The target is a DUF995 domain-containing protein from Hyphomicrobiales.

Target sequence: MKHSIRDGGRAMSARYRQAAALLALGATLAGPAVAASMPEGELPGGTRVMTPAEIYTLYRDKDWRWSDGAGRMESRDRRFTARVDGENGRAWAEGRWRITWSGRMCLDASWHLDQGVFPNKTCFSHRIGDGTIYQKREPDGVWYVFRHAGGRKSDEARKLVSIEKPTAKTDDPTLASPVTQSPTQ

Starting minibinder: NEENKDDNNPLSYFMIDQLKGIMYSMSKGASLKDLEKQLEKAIEKVKEYAKKHGYSEEELEKVIKRMEKQFEILVEIYQDGIFDHDFKGYERYQ

The two are predicted to dock like this:
């Protein structure tokens, strides 16, 4: 595996910027393709913070499919793994997903890029009202509809795909998802 | 019209507050047996609150079912051995 840093000072600046772009794309971006993002403060009245049990049910044992990859939130040890392979390069991650009592789900992981290993913690806030779930990426994202009441095909929540139980199933290729295949170096 | 109005009423918030008390006990290492006893007492408090404030039996049954379901999930999280003490976000409407 190549481990060298290239181009001294310029490589460090470009590598930092590339790593930041990859982490923003690979771990965090939900919903900017939705034209109707809601600025902070435009949530309908009557929303409440989602409870930990509701957030756990939403994310447990799911693959969250992103534009350039996926992240997996396992209930066992709250293990988080991810793999991204897109225009900004390849990366993979391992760590934990966490739930807060303040309505957040956080992906707390080490990201392995060509440029090195970079820790990242990205949190998503959740509110619910009238059957609609709203999400915002912290700290600088915008509120958007994660799941419409009754569900819609375009919902970001449709990208949370249930994992078959790996210990109970033997012949399902989805149990061997690339997201769970962390390389050893 | 019943979508989330039951979720955004004082009875639901009172129930959630009782669950916060159970979570505090989890943070102090309470046994599952003690947590189950605490849940039964918390359910009685929710019933008393509902009676005092004139909630219908239907409204009460919905809240208790939600409370029991949330308790089951909290026990699952608790048995995983990872517990986050961030209670921010449960203070709304105090």
């Amino acid at each position: 595996m190549k481990h060298s840093i290239r181009d001294g000072g310029r490589a460090m600046s470009a590598r930092y910027r590339q790593a930041a772009a990859l982490l923003a794309l690979g771990a965090t971006l939900a919903g900017p393709a939705v034209a109707a993002s809601m600025p902070e403060g435009e949530l309908p009245g009557g929303t409440r913070v989602m409870t930990p049990a509701e957030i756990y049910t939403l994310y447990r044992d799911k693959d969250w499919r992103w534009s350039d990859g996926a992240g997996r939130m396992e209930s066992r040890d709250r293990r988080f793994t991810a793999r991204v392979d897109g225009e900004n390069g390849r990366a993979w991650a391992e760590g934990r997903w966490r739930i807060t009592w303040s309505g957040r789900m956080c992906l707390d992981a080490s990201w392995h890029l060509d440029q090195g290993v970079f820790p990242n913690k990205t949190c998503f806030s959740h509110r619910i009202g009238d059957g609609t779930i709203y999400q915002k990426r912290e700290p600088d994202g915008v509120w958007y509809v994660f799941r419409h009441a009754g569900g819609r095909k375009s919902d970001e929540a449709r990208k949370l795909v249930s994992i078959e139980k790996p210990t109970a199933k033997t012949d399902d290729p989805t149990l061997a998802s690339p997201v769970t295949q962390s390389p050893t170096q | 019209n019943e979508e989330n109005k039951d979720d955004n009423n004082p009875l639901s918030y009172f129930m959630i507050d009782q669950l916060k008390g159970i979570m505090y006990s989890m943070s102090k290492g309470a046994s599952l047996k003690d947590l189950e006893k605490q849940l039964e007492k918390a359910i009685e408090k929710v019933k008393e609150y509902a009676k005092k404030h004139g909630y219908s039996e239907e409204e009460l049954e919905k809240v208790i079912k939600r409370m029991e379901k949330q308790f089951e999930i909290l026990v699952e999280i608790y048995q995983d051995g990872i517990f986050d003490h961030d209670f921010k976000g449960y203070e709304r409407y105090q």

Every structure and binding effect here comes from a prediction model, so each is a plausible guess rather than a measurement.

Problem: The binder's loop residue N4 has no stable target contact, and its loop residue H85 only grazes the target's W101. What do N4→L and H85→F do?

Solution: The modelled interface improves, and both changes are kept. In a shifted pose, L4 rests against the target's E54 and T57, and F85 against its P52 and I99. Burying more nonpolar surface probably helps, though neither change can be credited alone.

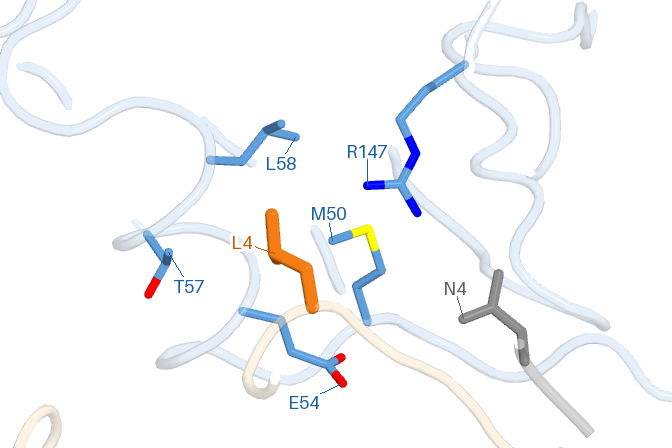
N4→L near the target's E54, T57 and R147, with the old binder overlaid on the new pose, the old side chain gray, the new orange and target residues blue. Dashes in these pictures mark polar contacts in a single prediction; the text follows the consensus of the predictions, so the two can differ.

Problem: In binder helix 1, Y13 hydrogen-bonds to the target's G46 backbone and leans on its R48. In helix 3, I73 sits against the target's A53 and Y56. How do Y13→H and I73→V fare?

Solution: Predicted binding hardly moves, so the best design so far stands. H13 only brushes the target's R48, while V73 keeps isoleucine's partners, suggesting that a smaller branched hydrocarbon suffices.

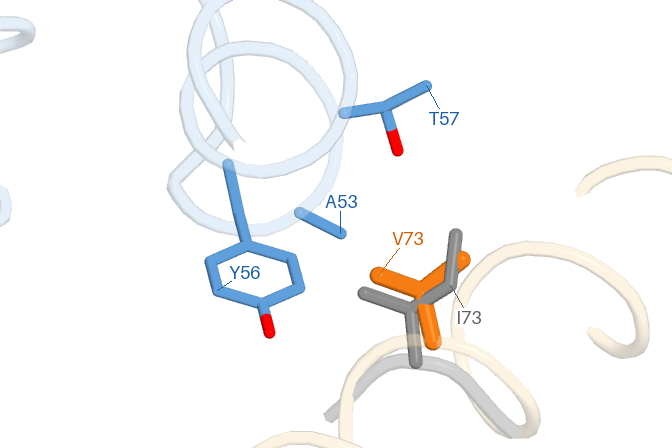
I73→V beside the target's A53, Y56 and T57.

Problem: What if I73→Q alters that same contact with the target's A53 and Y56?

Solution: The candidate is far less likely to bind, by the model, and is dropped. No reliable pose emerges. A polar amide presumably suits this nonpolar patch poorly.

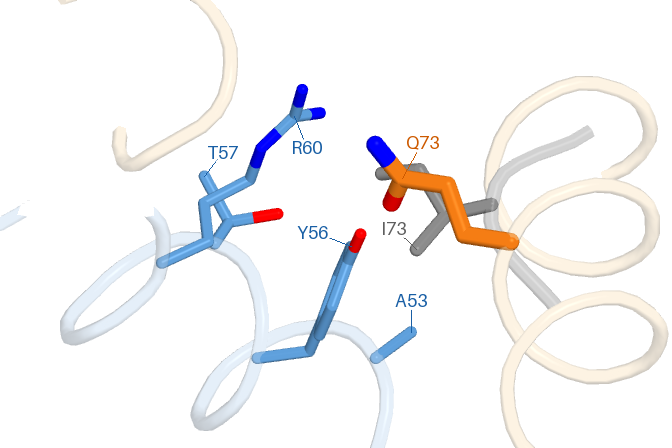
I73→Q with the target's A53, Y56, T57 and R60.

Problem: K20, in binder helix 1, lies against the target's W101. What follows from K20→Y?

Solution: The change is expected to help and is carried forward. Y20 meets the target's T51 instead, where its ring may offer a firmer packing surface than flexible lysine.

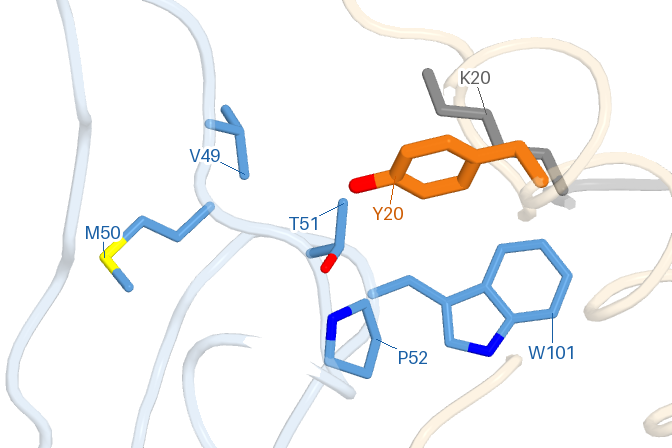
K20→Y near the target's T51, P52 and W101.

Problem: Q70, in binder helix 3, hydrogen-bonds to the target's T51 and E54 and touches its A53. Does Q70→N matter?

Solution: The modelled interface deteriorates, so glutamine stays. N70 still touches A53 but loses the hydrogen bonds, probably because its amide has less reach. Some loop contacts also disappear.

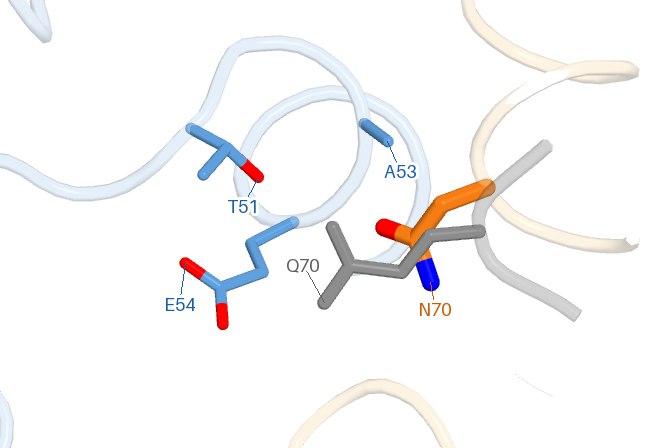
Q70→N beside the target's T51, A53 and E54.

Problem: Y24 in binder helix 1 and Y90 in helix 4 both press on the target's W101. What comes of Y24→I with Y90→I?

Solution: Little difference is predicted, and neither is adopted. The pose shifts, with I90 still against W101 and I24 scarcely reaching it. Gains and losses in the binder's 82–85 loop may balance out.

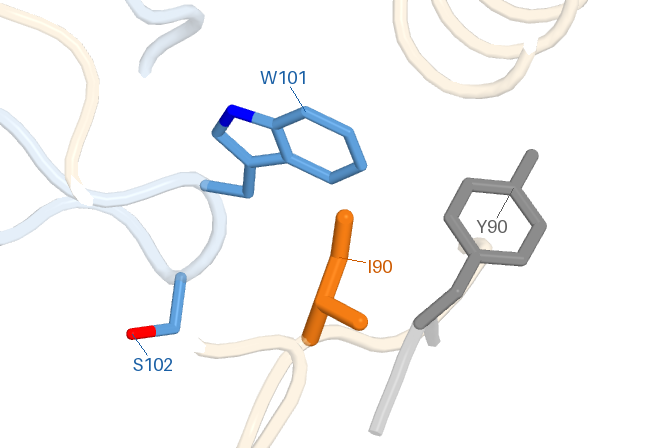
Y90→I by the target's W101 and S102, with the old binder overlaid on the new pose.

Problem: D80, in binder helix 3, grazes the target's Y56 and S75, while F87, in helix 4, contacts the target's W101. What about D80→E with F87→K?

Solution: This candidate is predicted to bind much more tightly and becomes the best design so far. E80 makes a backbone hydrogen bond with the target's R78, and K87 has no lasting partner. Elsewhere, binder D6, Q70 and L74 gain contacts with the target's G131, T51 and P52 respectively, while I82 and F85 lose some. Better overall seating may explain the gain, but the two changes cannot be separated.

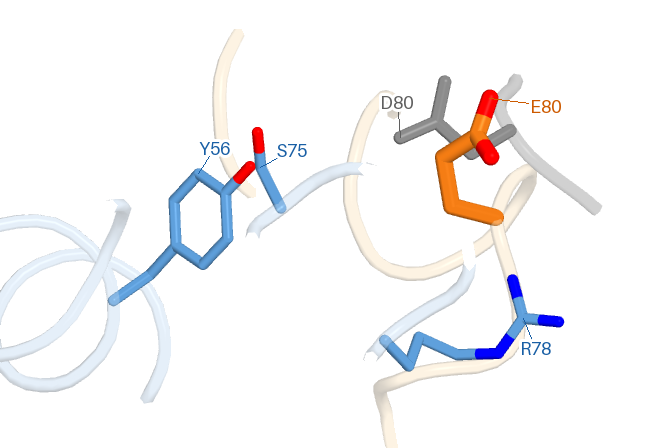
D80→E near the target's Y56, S75 and R78.

Problem: I77, in binder helix 3, packs against the target's P52 and Y56, and binder F85 now rests on the target's W101. How do I77→Y and F85→R fare?

Solution: They are expected to hurt badly and are discarded. The binder docks differently, with Y77 at the target's A53 and E54 and R85 barely reaching its R60 and D61. Added bulk, added charge or both may disrupt the nonpolar fit.

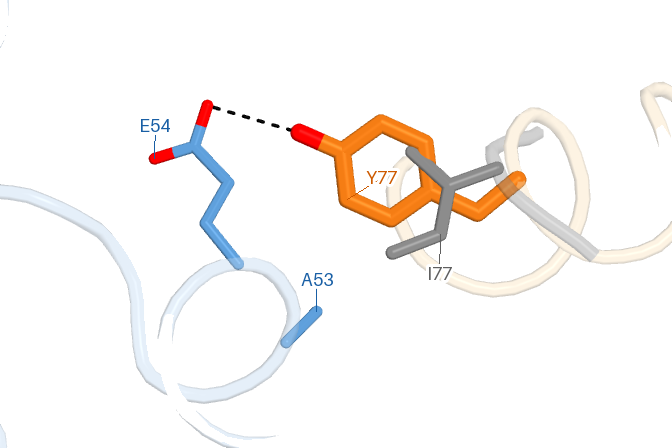
I77→Y by the target's A53 and E54, with the old binder overlaid on the new pose.

Problem: What if F85→H alone restores the binder's original histidine, replacing the ring that contacts the target's W101?

Solution: Predicted binding is much weaker, so phenylalanine remains. H85 finds no stable partner, and binder Q70, L74 and E80 lose contacts, although others form. A hydrophobic ring here seems to help seat the loop.

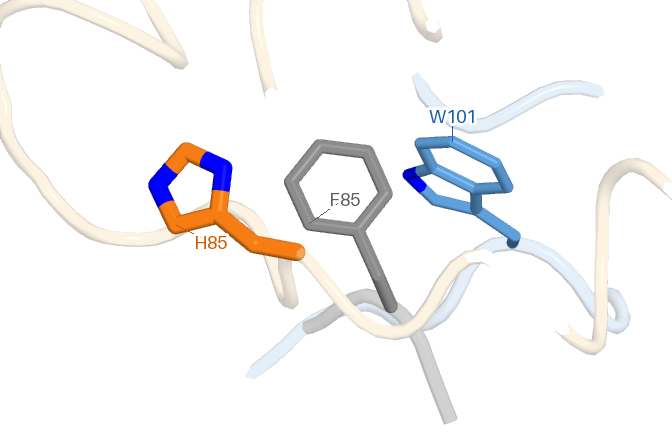
F85→H beside the target's W101.

Problem: Binder Y13 contacts the target's G46 and R48. The binder's loop residue D86 touches the target's T100, hydrogen-bonds with W101 and S102, and forms a salt bridge with R104. What do Y13→Q and D86→L do?

Solution: The candidate is about as likely to bind, by the model, and is not kept. In a different pose, Q13 hydrogen-bonds to the target's R98 and L86 meets its E54, I128 and I133. This says little about whether the earlier pose could spare D86.

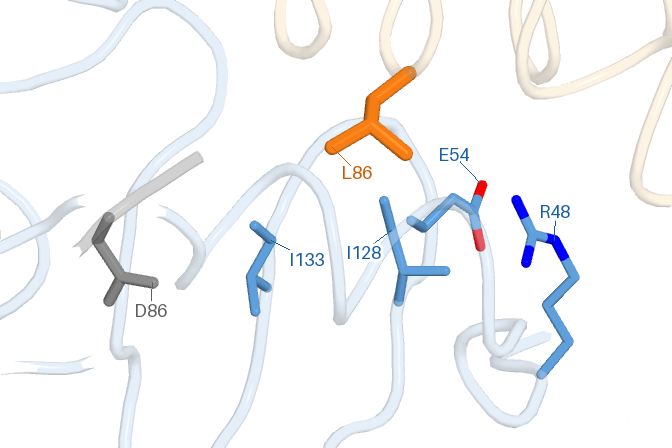
D86→L among the target's R48, E54, I128 and I133, with the old binder overlaid on the new pose.

Problem: The binder's loop residue D6 forms a salt bridge with the target's R48 and also contacts its I128, D130 and G131. R92, in binder helix 4, touches the target's V49 near the like-charged R127. What results from D6→N with R92→M?

Solution: The modelled interface deteriorates sharply, and both are rejected. N6 holds no steady contact, while M92 touches the target's V49 and S102. Losing the acidic anchor plausibly outweighs any relief of repulsion, though neither change is tested alone.

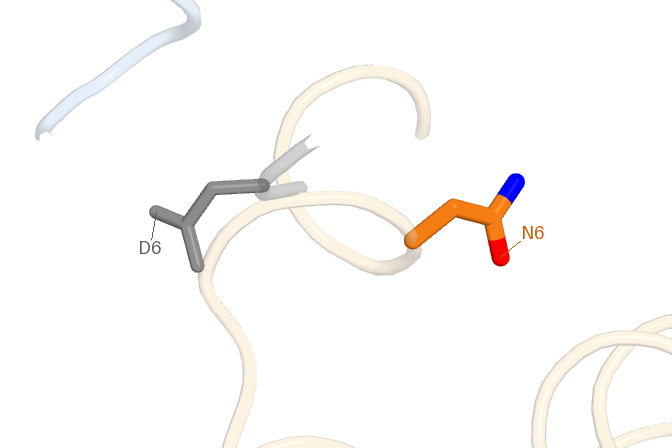
D6→N, with the old binder overlaid on the new pose and no target residue close enough to draw.

Problem: With binder Y13 at the target's G46 and R48, and binder I73 at its A53 and Y56, how do Y13→E and I73→M fare?

Solution: The candidate is predicted to bind more weakly and is set aside. It docks differently, E13 skimming the target's R98 and M73 meeting its T51, A53 and E54. Methionine may fit beside Y56 less well than a branched side chain, but E13 could also be responsible.

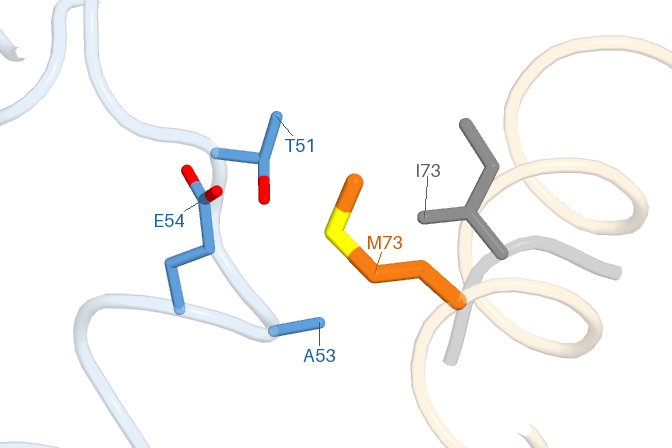
I73→M by the target's T51, A53 and E54, with the old binder overlaid on the new pose.

Problem: In the binder's loops, N8 hydrogen-bonds to the target's D130, and G81 brushes the target's R78. What follows from N8→Y with G81→K?

Solution: By the model, binding becomes far less likely, so neither is retained. Y8 turns to the target's G46, K81 has no stable partner, and binder Q70, E80 and D84 lose contacts. The cause could be the lost D130 bond, the loss of glycine's flexibility, or both.

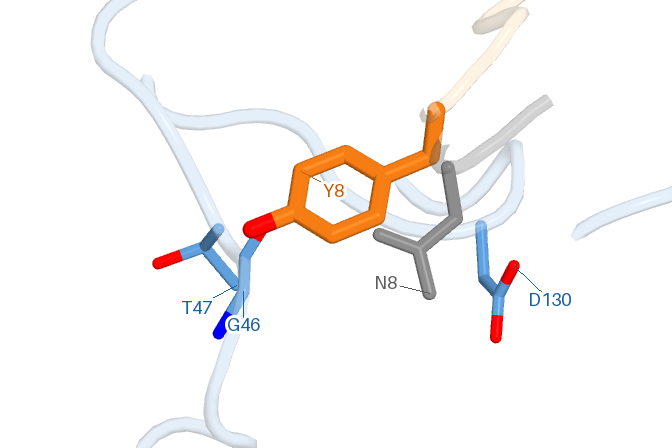
N8→Y near the target's G46, T47 and D130.

Problem: Binder E80 has a backbone hydrogen bond with the target's R78. Does E80→F matter?

Solution: The change is expected to be roughly neutral, and glutamate stays. F80 only grazes R78, and binder D6 loses its backbone bond to the target's G131. Apparently neither these bonds nor the charge at position 80 is essential.

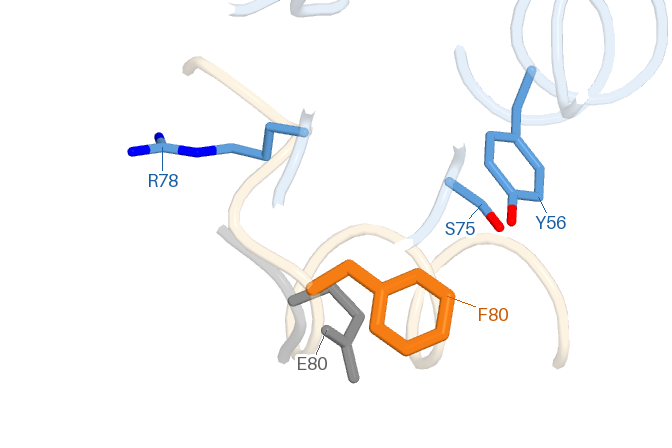
E80→F beside the target's Y56, S75 and R78.

Problem: K88, in binder helix 4, touches the target's S102. What if K88→P accompanies E80→Q, at the contact with the target's R78?

Solution: The pair is expected to hurt and is left behind. Q80 makes only glancing contacts, P88 makes no steady ones, and binder D6, Q70 and D84 lose some. Since position 80 tolerates phenylalanine, proline disturbing the helix is the likelier cause.

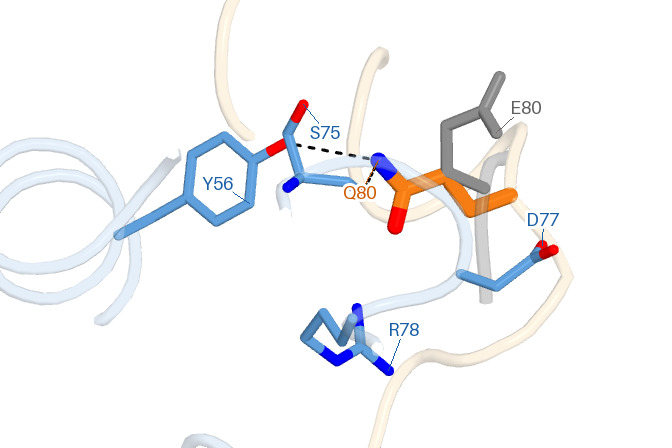
E80→Q near the target's Y56, S75 and R78, with the old binder overlaid on the new pose.

Problem: Binder Q70 hydrogen-bonds to the target's T51 and touches its A53, while binder E80 bonds with the target's R78. What do Q70→F and E80→W do?

Solution: Much weaker binding is predicted, and the candidate is dropped. F70 keeps only the A53 contact, and W80 lies against the target's S75 and R76. Losing the T51 hydrogen bond would fit the Q70→N result, though tryptophan's bulk may contribute.

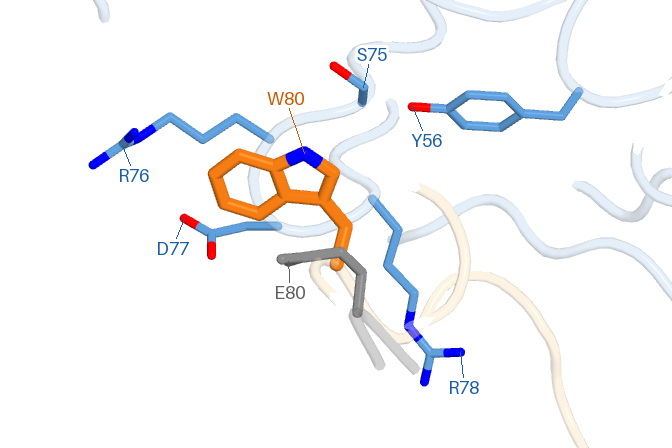
E80→W among the target's Y56, S75, R76 and R78.

The best design overall carries N4→L, K20→Y, D80→E, H85→F and F87→K. It has a confidently modelled interface and is predicted to bind much more tightly than the starting design.

Final sequence: NEELKDDNNPLSYFMIDQLYGIMYSMSKGASLKDLEKQLEKAIEKVKEYAKKHGYSEEELEKVIKRMEKQFEILVEIYQEGIFDFDKKGYERYQ

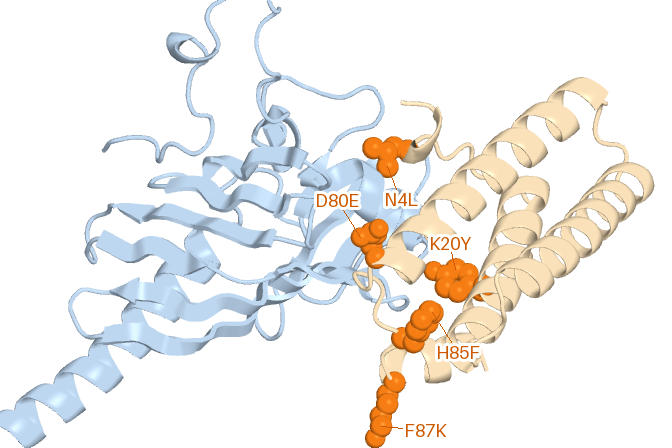
The final complex, with the target pale blue, the binder pale orange and side chains that differ from the start as orange spheres.

The predictions favor a binder that covers the target's P52, A53, Y56 and W101 with nonpolar side chains. Binder I73, L74 and I77 cover the helical part of this patch, with a branched hydrocarbon preferred at 73. Binder M23, Y24, F83, F85 and Y90 gather around W101, and the evidence is clearest for phenylalanine at 85. Tyrosine is favored at 20, as is glutamine at 70, which is long enough to hydrogen-bond to the target's T51.

Around this core, the favored design sets acidic D6, D84 and D86 against the target's R48, R98 and R104 respectively. It also places leucine at 4 against the target's E54 and T57, and asparagine at 8 against its D130.

The predictions argue against glutamine at binder position 73, histidine at 85 and a shorter amide at 70. Less certainly, because these changes come in pairs, they discourage neutralizing D6, placing large rings at 8, 70 or 77, putting methionine at 73 or arginine at 85, replacing G81, and introducing proline into helix 4.